Substitutions in a nanobody against a DUF1643 domain-containing protein

The target, a DUF1643 domain-containing protein or possibly one domain of it: MSAIISECGKYRYRLDRDCSPPFEGSKVYAYFGVNPSTADASTDDATVRKWRGFTERNGGHRFIVGNVFCYRATDVKELRKVDDPFGPESVDYFQSILAEADILVPCWGSLSKLPKHLRGCPPQLLQWMLRSGKPVMCFGLTRCDQPKHPLMLGYDTPLQELAGSW

The starting nanobody (VHH): EVQLVESGGGVVQPGRSLRLSCAASGFDIIASTMHWVRQAPGKGLEWIGNIGFLLYTNYNPSLKSLVTISRDDSTNTLYLQMNSLRAEDTAIYYCARSERGGSRDISDFDSWGKGTLVTVSS

Modelled complex:
Amino acid sequence: MSAIISECGKYRYRLDRDCSPPFEGSKVYAYFGVNPSTADASTDDATVRKWRGFTERNGGHRFIVGNVFCYRATDVKELRKVDDPFGPESVDYFQSILAEADILVPCWGSLSKLPKHLRGCPPQLLQWMLRSGKPVMCFGLTRCDQPKHPLMLGYDTPLQELAGSW
Amino acid sequence: EVQLVESGGGVVQPGRSLRLSCAASGFDIIASTMHWVRQAPGKGLEWIGNIGFLLYTNYNPSLKSLVTISRDDSTNTLYLQMNSLRAEDTAIYYCARSERGGSRDISDFDSWGKGTLVTVSS
Repeated sequence: MSAIISECGKYRYRLDRDCSPPFEGSKVYAYFGVNPSTADASTDDATVRKWRGFTERNGGHRFIVGNVFCYRATDVKELRKVDDPFGPESVDYFQSILAEADILVPCWGSLSKLPKHLRGCPPQLLQWMLRSGKPVMCFGLTRCDQPKHPLMLGYDTPLQELAGSW
Repeated sequence: EVQLVESGGGVVQPGRSLRLSCAASGFDIIASTMHWVRQAPGKGLEWIGNIGFLLYTNYNPSLKSLVTISRDDSTNTLYLQMNSLRAEDTAIYYCARSERGGSRDISDFDSWGKGTLVTVSS
């Protein structure tokens, strides 16, 4: 298990977790939330524990956590004042996650909590995922057609295809 | 070899609008942060704004009501739309690239065009 955090400590570009050794047909899942919280290489929060549970139940041996914005904050409102909510290495690490994962899972939830000037970013990241050629799955859609965040979902919630892979 | 070529400059009357283009080659602009910078006669470089990952834009606060930065990923082209031009907008306009992030420090830009002159005059 690991986390890639910038030298300044402000950004977390990816977080990696093993569920089991690889087995026949097993998958690497990549989940994408809004922005990182306090989880690091050795500490899991409630959302990371949910991603683990879903990965294990859906034939995954490992998962990667990315985010739309890489800036670490417990309050998403802090992003309003940040000059660079992505960080200098966000594109490189996003591309490495896309290359490494078998299945991509956007799960950032409703955009209404984001500052207005940032609400265009999650749909743009979704377009990058759809163009990658990898399967893009979600836990369902909110009323505003955004992929649901897993925290309040039961493990019987199925993954469903968000759009055909291209 | 990275190349940036600005175009669209010229003489315009005050109050008019102008759109500048920056054609990029040797890299994909979607993976970089692209910037516009200007230099008025006898002045230093003034950062105008950028557009980066996921189309996120930042602007110099003094200019943000007057300019819009966009890009066309299919033609690998960066744009600067300027409205309600004034004589003080007379400058050489440059596009530039930073490889990563949202740096606004002009010294961190790794590639520059040669600029296009905009003259706002009656």

The site combined a hydrophobic patch, including target Phe86, Val91, Phe94, Leu125 and Trp128, with neighbouring acidic residues. Binder Phe53, Leu54, Leu55 and Tyr56 in CDR2 covered the patch and its rim, while Ile30 in CDR1 rested on Trp128. In CDR3, Arg100 formed salt bridges with target Glu89 and Asp92, and Arg104 with Asp83. Numbering is sequential along each chain and follows no antibody scheme.

All structures and binding outcomes here came from computation, and none was measured. Each round made its substitutions in the running best, initially the starting nanobody.

Round 1 introduced I30T/F53W/Y56W/R104E, and the variant was predicted to bind more weakly. It could not be placed reliably on the target, so its new contacts were unknown. The tryptophans may have crowded the surface that binder Phe53 and Tyr56 had shared around target Phe86, and Glu104 may have been repelled by target Asp83.

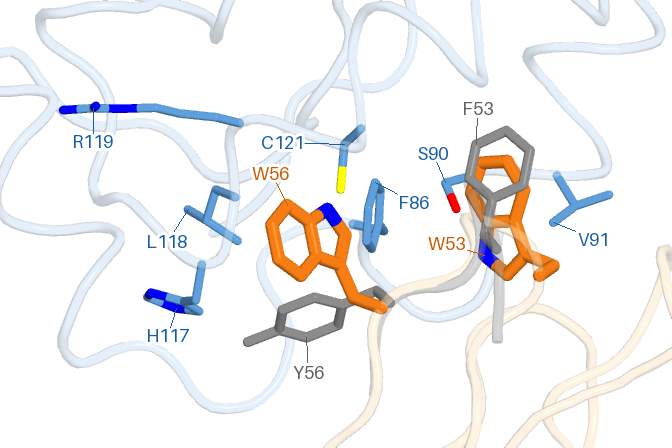
Y56W and F53W laid onto the earlier pose near target Phe86, Val91 and Leu118, with old side chains gray, new ones orange and target residues blue. Each close-up shows one of several predicted models, with close polar atoms joined by dashes; only those that persist from model to model count as bonds in the text.

In round 2, A31W/L54F/Y56V/N58D made the modelled interaction much weaker. No dependable arrangement emerged. Binder Leu54 had nestled among target Phe86, Cys121, Gln124 and Leu125, where a rigid ring might fit poorly, and valine offered far less surface than Tyr56. Binder Ala31 and Asn58 had been marginal contacts, but added bulk or negative charge there could also have contributed.

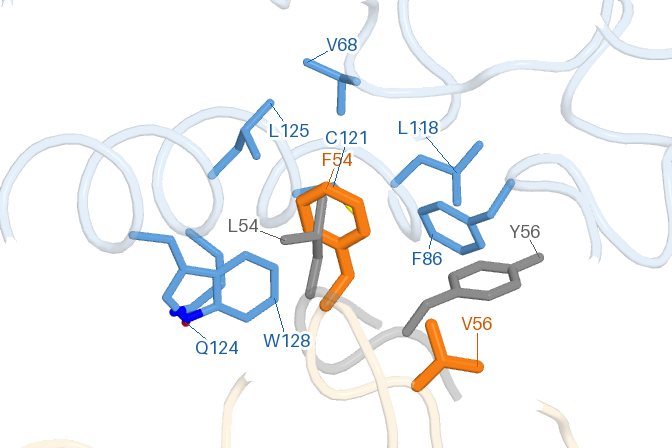
L54F and Y56V beside target Phe86, Leu118, Cys121 and Leu125.

Round 3 tested Y56R/R104Q, which was also predicted to bind much more weakly. Binder Tyr56 had lain against target Pro85, Phe86, His117, Leu118 and Cys121, a largely nonpolar surface that probably suited a ring better than a flexible, charged chain. Glutamine at 104 could not form a salt bridge. With the variant's placement uncertain, the two effects remained conjectural.

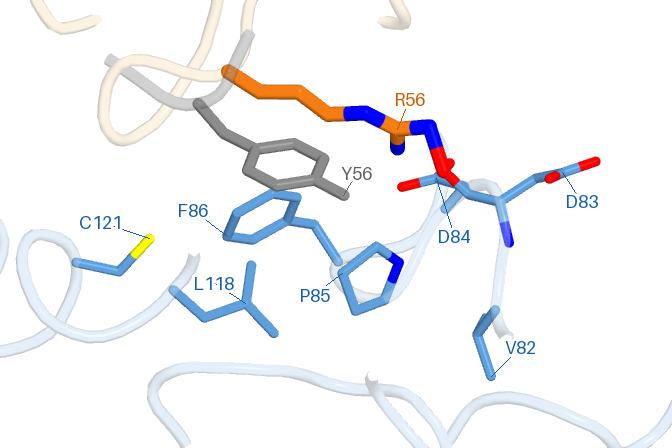
Y56R near target Pro85, Phe86 and Leu118.

With R100K/G101F in round 4, predicted binding was essentially unchanged, and the starting design remained the running best. Binder Lys100 kept none of the arginine's contacts with target Pro88, Glu89 and Asp92, while Phe101 reached target Val91. Either the new packing offset the lost salt bridges, or neither mattered much.

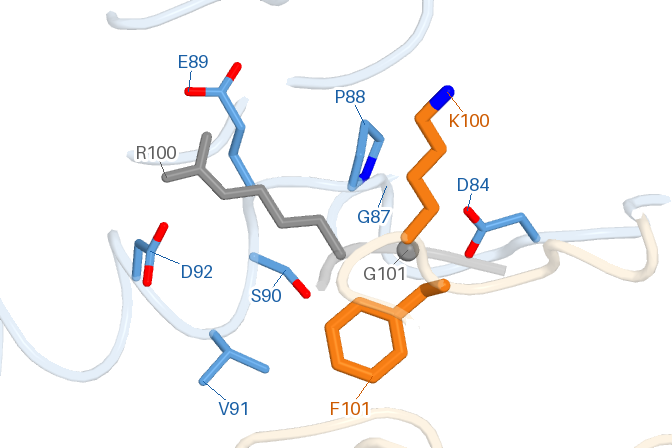
G101F and R100K with target Pro88, Glu89, Val91 and Asp92.

Round 5 combined I30Y/L54V, and the modelled interaction became much weaker. The complex was too uncertain for contacts to be read. Valine is shorter than leucine and branches nearer the backbone, so it may have underfilled the space between target Phe86 and Leu125. Tyrosine at binder position 30 might also have disturbed the packing on target Trp128.

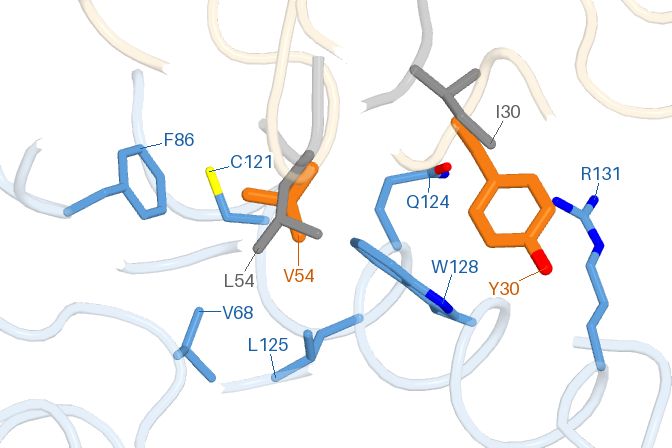
L54V and I30Y near target Phe86, Leu125 and Trp128.

The round 6 variant, L54F/G101D, was predicted to bind much more weakly. Like the earlier Phe54 variant, it had no trustworthy placement, adding to the suspicion that a ring did not suit the leucine's niche. However, binder Gly101 had lain close to target Asp84, so repulsion of the new aspartate was another possible cause.

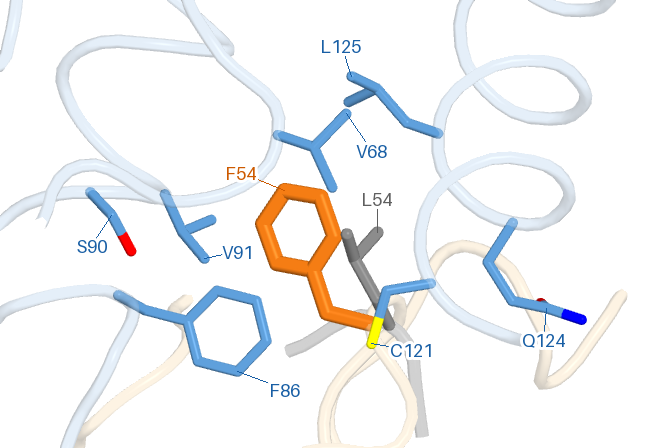
L54F among target Val68, Phe86, Cys121 and Leu125.

Round 7 introduced N58Q/G102L, and the variant was predicted to bind more tightly. Binder Asn58 had only grazed target Asp83, whereas glutamine, one methylene longer, hydrogen-bonded to both its backbone and its side chain. Binder Leu102 packed against target Asp84, replacing the glycine's backbone hydrogen bond. Either change could have supplied the gain, and both entered the running best.

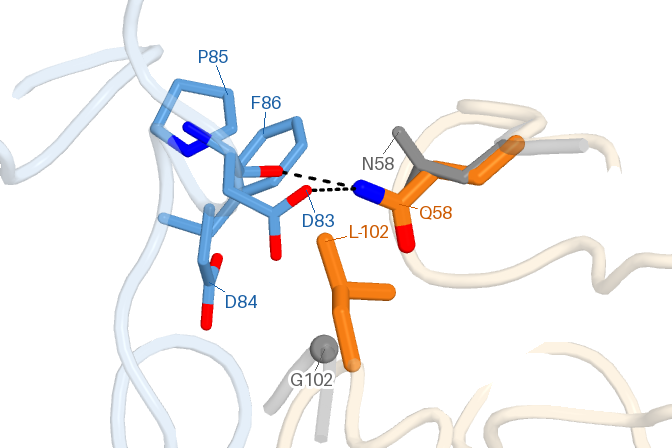
G102L and N58Q beside target Asp83 and Asp84.

In round 8, L102I/R104E weakened the modelled interaction. Binder Ile102 still lay against target Asp84, but Glu104 lost the salt bridge to target Asp83, and binder Gln58 lost a hydrogen bond to the same residue. The charge reversal was therefore the likelier cause, and its effect seemed to extend to another loop.

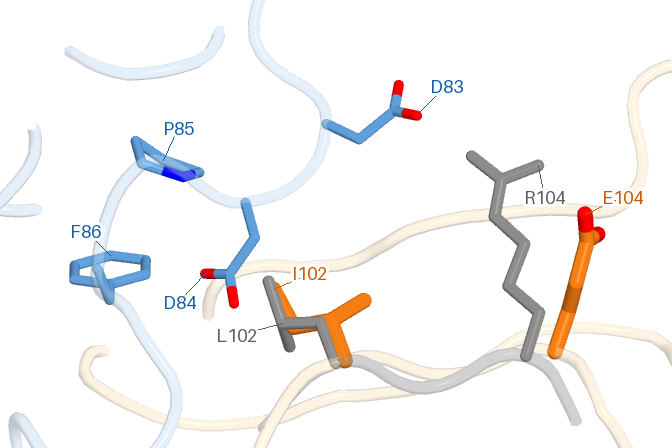
L102I and R104E with target Asp83 and Asp84.

Round 9 tried L54D/R100N, and predicted binding became much weaker. The nanobody could not be positioned with confidence. Burying aspartate in the hydrophobic niche of binder Leu54 would mean stripping water from a charge, a plausible penalty. The asparagine also removed the charge that had paired with target Asp92.

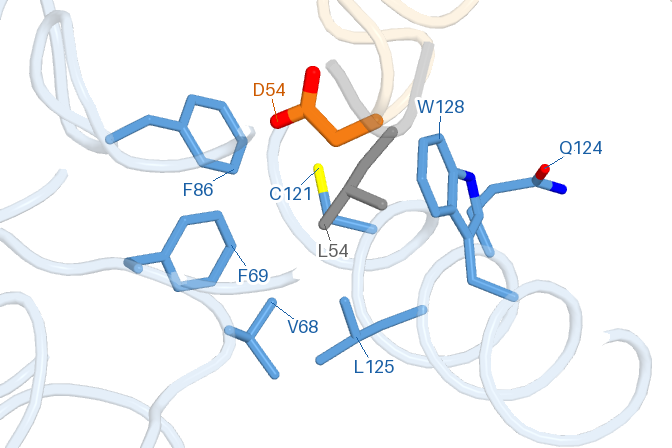
L54D laid onto the earlier pose among target Phe86, Cys121 and Leu125.

The I30L/R100Y variant of round 10 was predicted to bind more weakly. Binder Leu30 merely brushed target Trp128 and Arg131, where isoleucine had packed against the tryptophan. Tyr100 exchanged the salt bridge to target Asp92 for a glancing contact with Pro88. Since round 4 had tolerated the loss of Arg100, poorer packing at position 30 may have mattered, although the tyrosine could not be excluded.

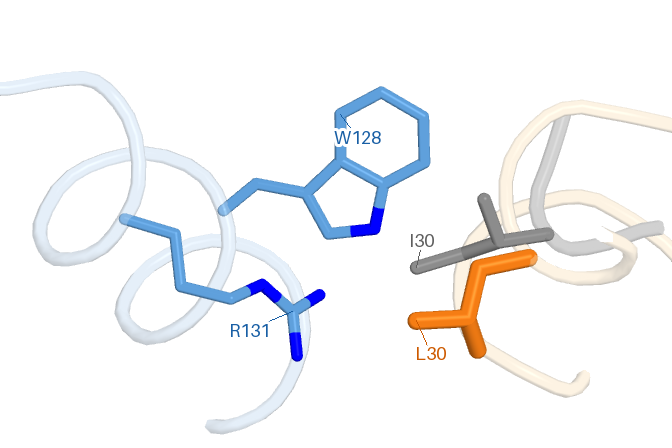
I30L next to target Trp128 and Arg131.

Round 11 made F53L/L55R, and the modelled interaction got weaker. Binder Leu53 retained the phenylalanine's contacts with target Phe86, Val91, Phe94 and Trp128 and added Ser90. Arg55 kept the packing on target Gln124 and added a hydrogen bond, while binder Leu54 and Tyr56 also gained contacts. These changes did not explain the loss; touching more residues need not mean fitting them better.

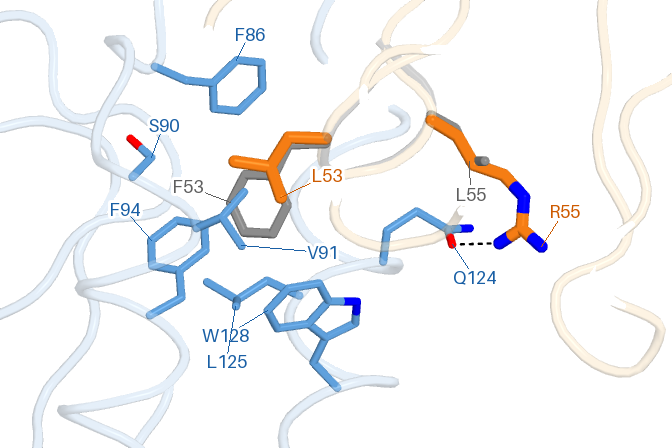
F53L and L55R with target Phe86, Phe94, Gln124 and Trp128.

In round 12, L54N/L55Y was predicted to bind much more weakly. No reliable complex was obtained. Asparagine is close to leucine in shape but polar, and probably suited the niche beside target Leu125 poorly. The larger tyrosine may also have disrupted the contact of binder position 55 with target Gln124.

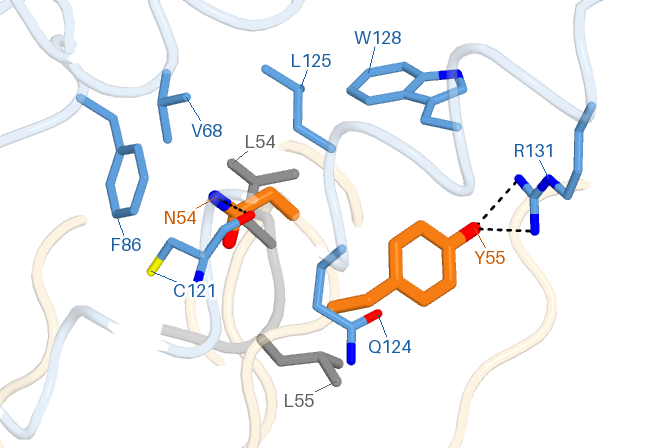
L54N and L55Y near target Phe86, Gln124 and Leu125.

Round 13 introduced A31L/R100D, which greatly weakened the modelled interaction. The variant's orientation was unresolved. Binder Ala31 had sat just within reach of target Val91, Gln95 and Trp128, perhaps leaving too little room for leucine. Aspartate at 100 would have put a negative charge where arginine had paired with target Asp92.

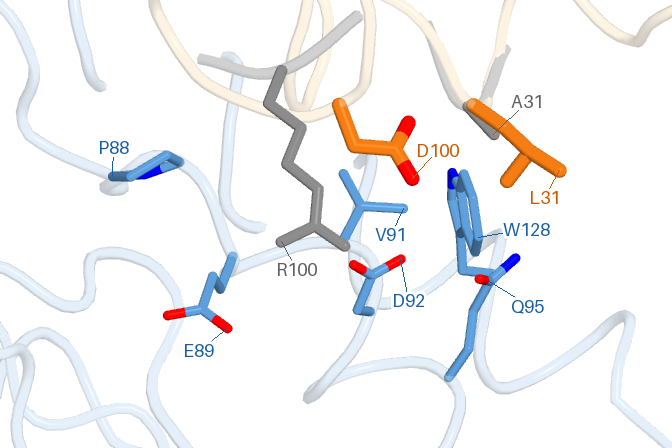
A31L and R100D laid onto the earlier pose near target Glu89, Val91 and Asp92.

Round 14 tested I30E/S32A, which was predicted to bind more tightly and became the running best. Binder Glu30 preserved the packing on target Trp128, hydrogen-bonded to it and formed a salt bridge with target Arg131. Glutamate can lay its methylenes against a ring while presenting its charge to a neighbour. Position 32 made no lasting contact before or after, so Glu30 was the likelier contributor, though it was not tested alone.

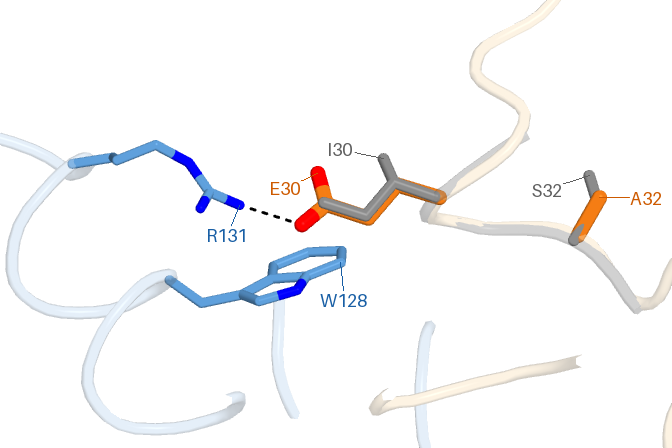
I30E and S32A with target Trp128 and Arg131.

With Y56R/L102I in round 15, the modelled interaction became much weaker. As in round 3, a variant bearing Arg56 could not be placed dependably. Binder Ile102 had preserved its packing in round 8, so suspicion fell mainly on removing the tyrosine from target Pro85, Phe86, His117 and Leu118.

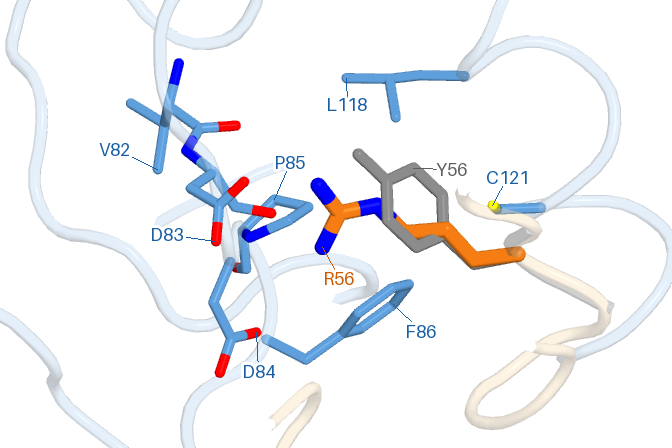
Y56R laid onto the earlier pose beside target Pro85, Phe86 and Leu118.

Round 16 combined Q58H/R104Y, and the variant was predicted to bind more weakly. Both new side chains only skimmed target Asp83, which had held hydrogen bonds from binder Gln58 and a salt bridge from Arg104. Extra packing by binder Phe53, Arg100 and Leu102 apparently did not make up for those polar interactions.

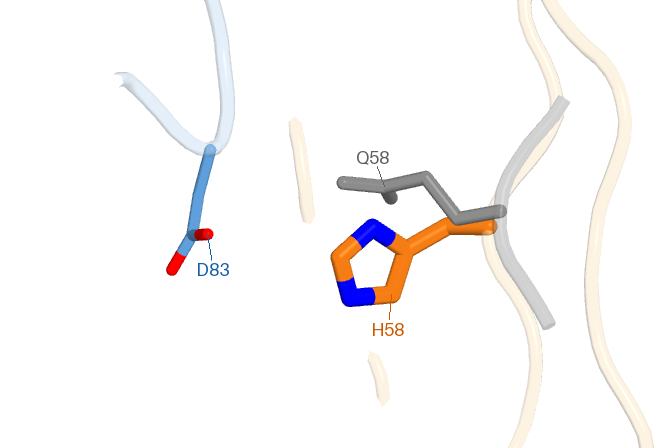
Q58H next to target Asp83.

In round 17, L54M/R104S made predicted binding much weaker. Binder Met54 kept the leucine's contacts and reached target Val68, and Phe53 gained target Ser90. Ser104, however, lost the salt bridge to target Asp83, and binder Gln58 again lost a hydrogen bond there. Similar losses had cost less in round 8, so the flexible methionine may have carried a penalty that its contacts did not reveal.

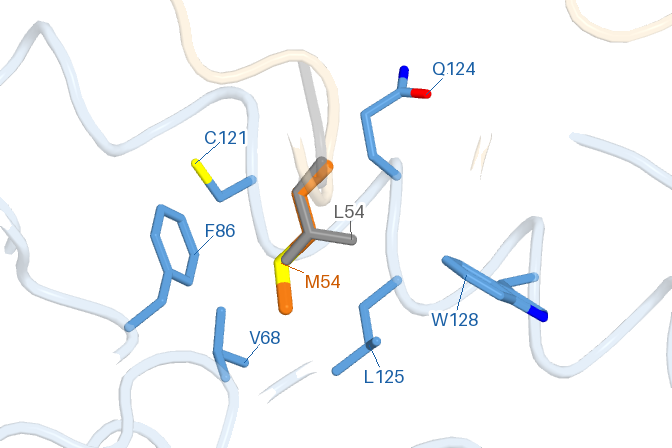
L54M among target Val68, Phe86, Cys121 and Leu125.

Round 18 introduced A31T/S98G/E99T/R100K; the modelled interaction got stronger, and all four substitutions were kept. Binder Thr31 packed against target Val91, which alanine had scarcely reached. Positions 98 and 99 made no persistent target contact before or after, Lys100 gave up the salt bridges to target Glu89 and Asp92, and binder Glu30 lost its hydrogen bond to Trp128. The new packing, an altered CDR3 shape or the removal of a negative charge might have helped, but none was isolated.

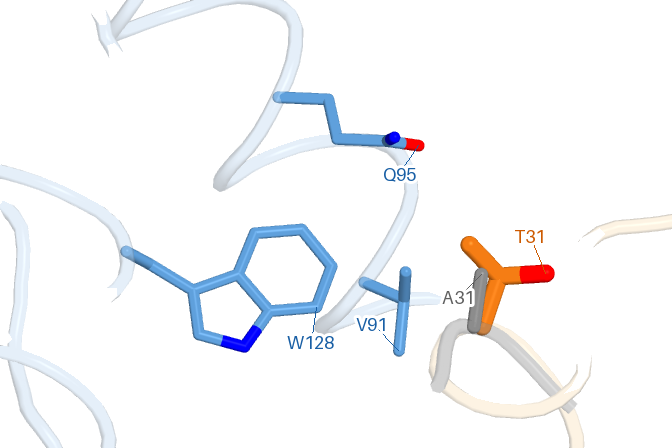
A31T beside target Val91, Gln95 and Trp128.

The overall best design thus carried I30E/A31T/S32A/N58Q/S98G/E99T/R100K/G102L, from rounds 7, 14 and 18. It was predicted to bind much more tightly than the starting nanobody, and its interface was modelled with confidence.

Its sequence: EVQLVESGGGVVQPGRSLRLSCAASGFDIETATMHWVRQAPGKGLEWIGNIGFLLYTQYNPSLKSLVTISRDDSTNTLYLQMNSLRAEDTAIYYCARGTKGLSRDISDFDSWGKGTLVTVSS

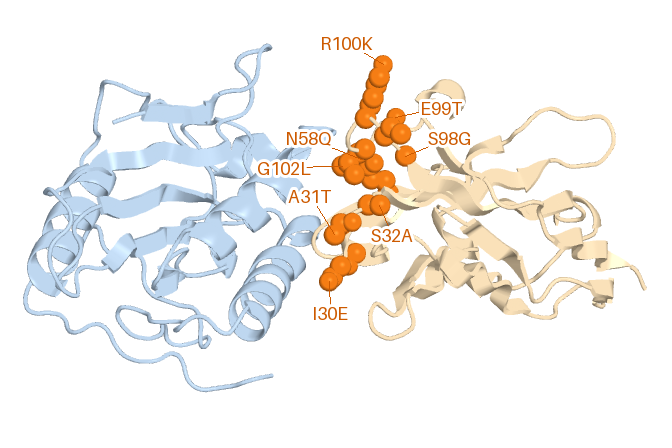
The whole final complex, with the target pale blue, the binder pale orange and side chains that differ from the start as orange spheres.

The predictions favored a hydrophobic CDR2 centred on target Phe86: aromatic Phe53 against Val91, Phe94 and Trp128, Leu54 beside Cys121 and Leu125, Leu55 on Gln124, and aromatic Tyr56 across Pro85, His117 and Leu118. Every variant that altered this core fared worse, and far worse whenever Leu54 was replaced, although each carried more than one substitution.

Around the core, they favored an acidic side chain at binder position 30 to span target Trp128 and Arg131, a small one such as threonine at 31 against Val91, glutamine at 58 to hydrogen-bond with Asp83, and leucine at 102 against Asp84. Binder Arg104 seemed best retained, though its salt bridge was not among the final contacts, whereas the salt bridges of Arg100 appeared dispensable. The changes to avoid, on these predictions, were a different shape or polarity at 54, loss of the tyrosine at 56, large residues at 31, and new negative charges facing the target's acidic stretch from Asp83 to Asp92.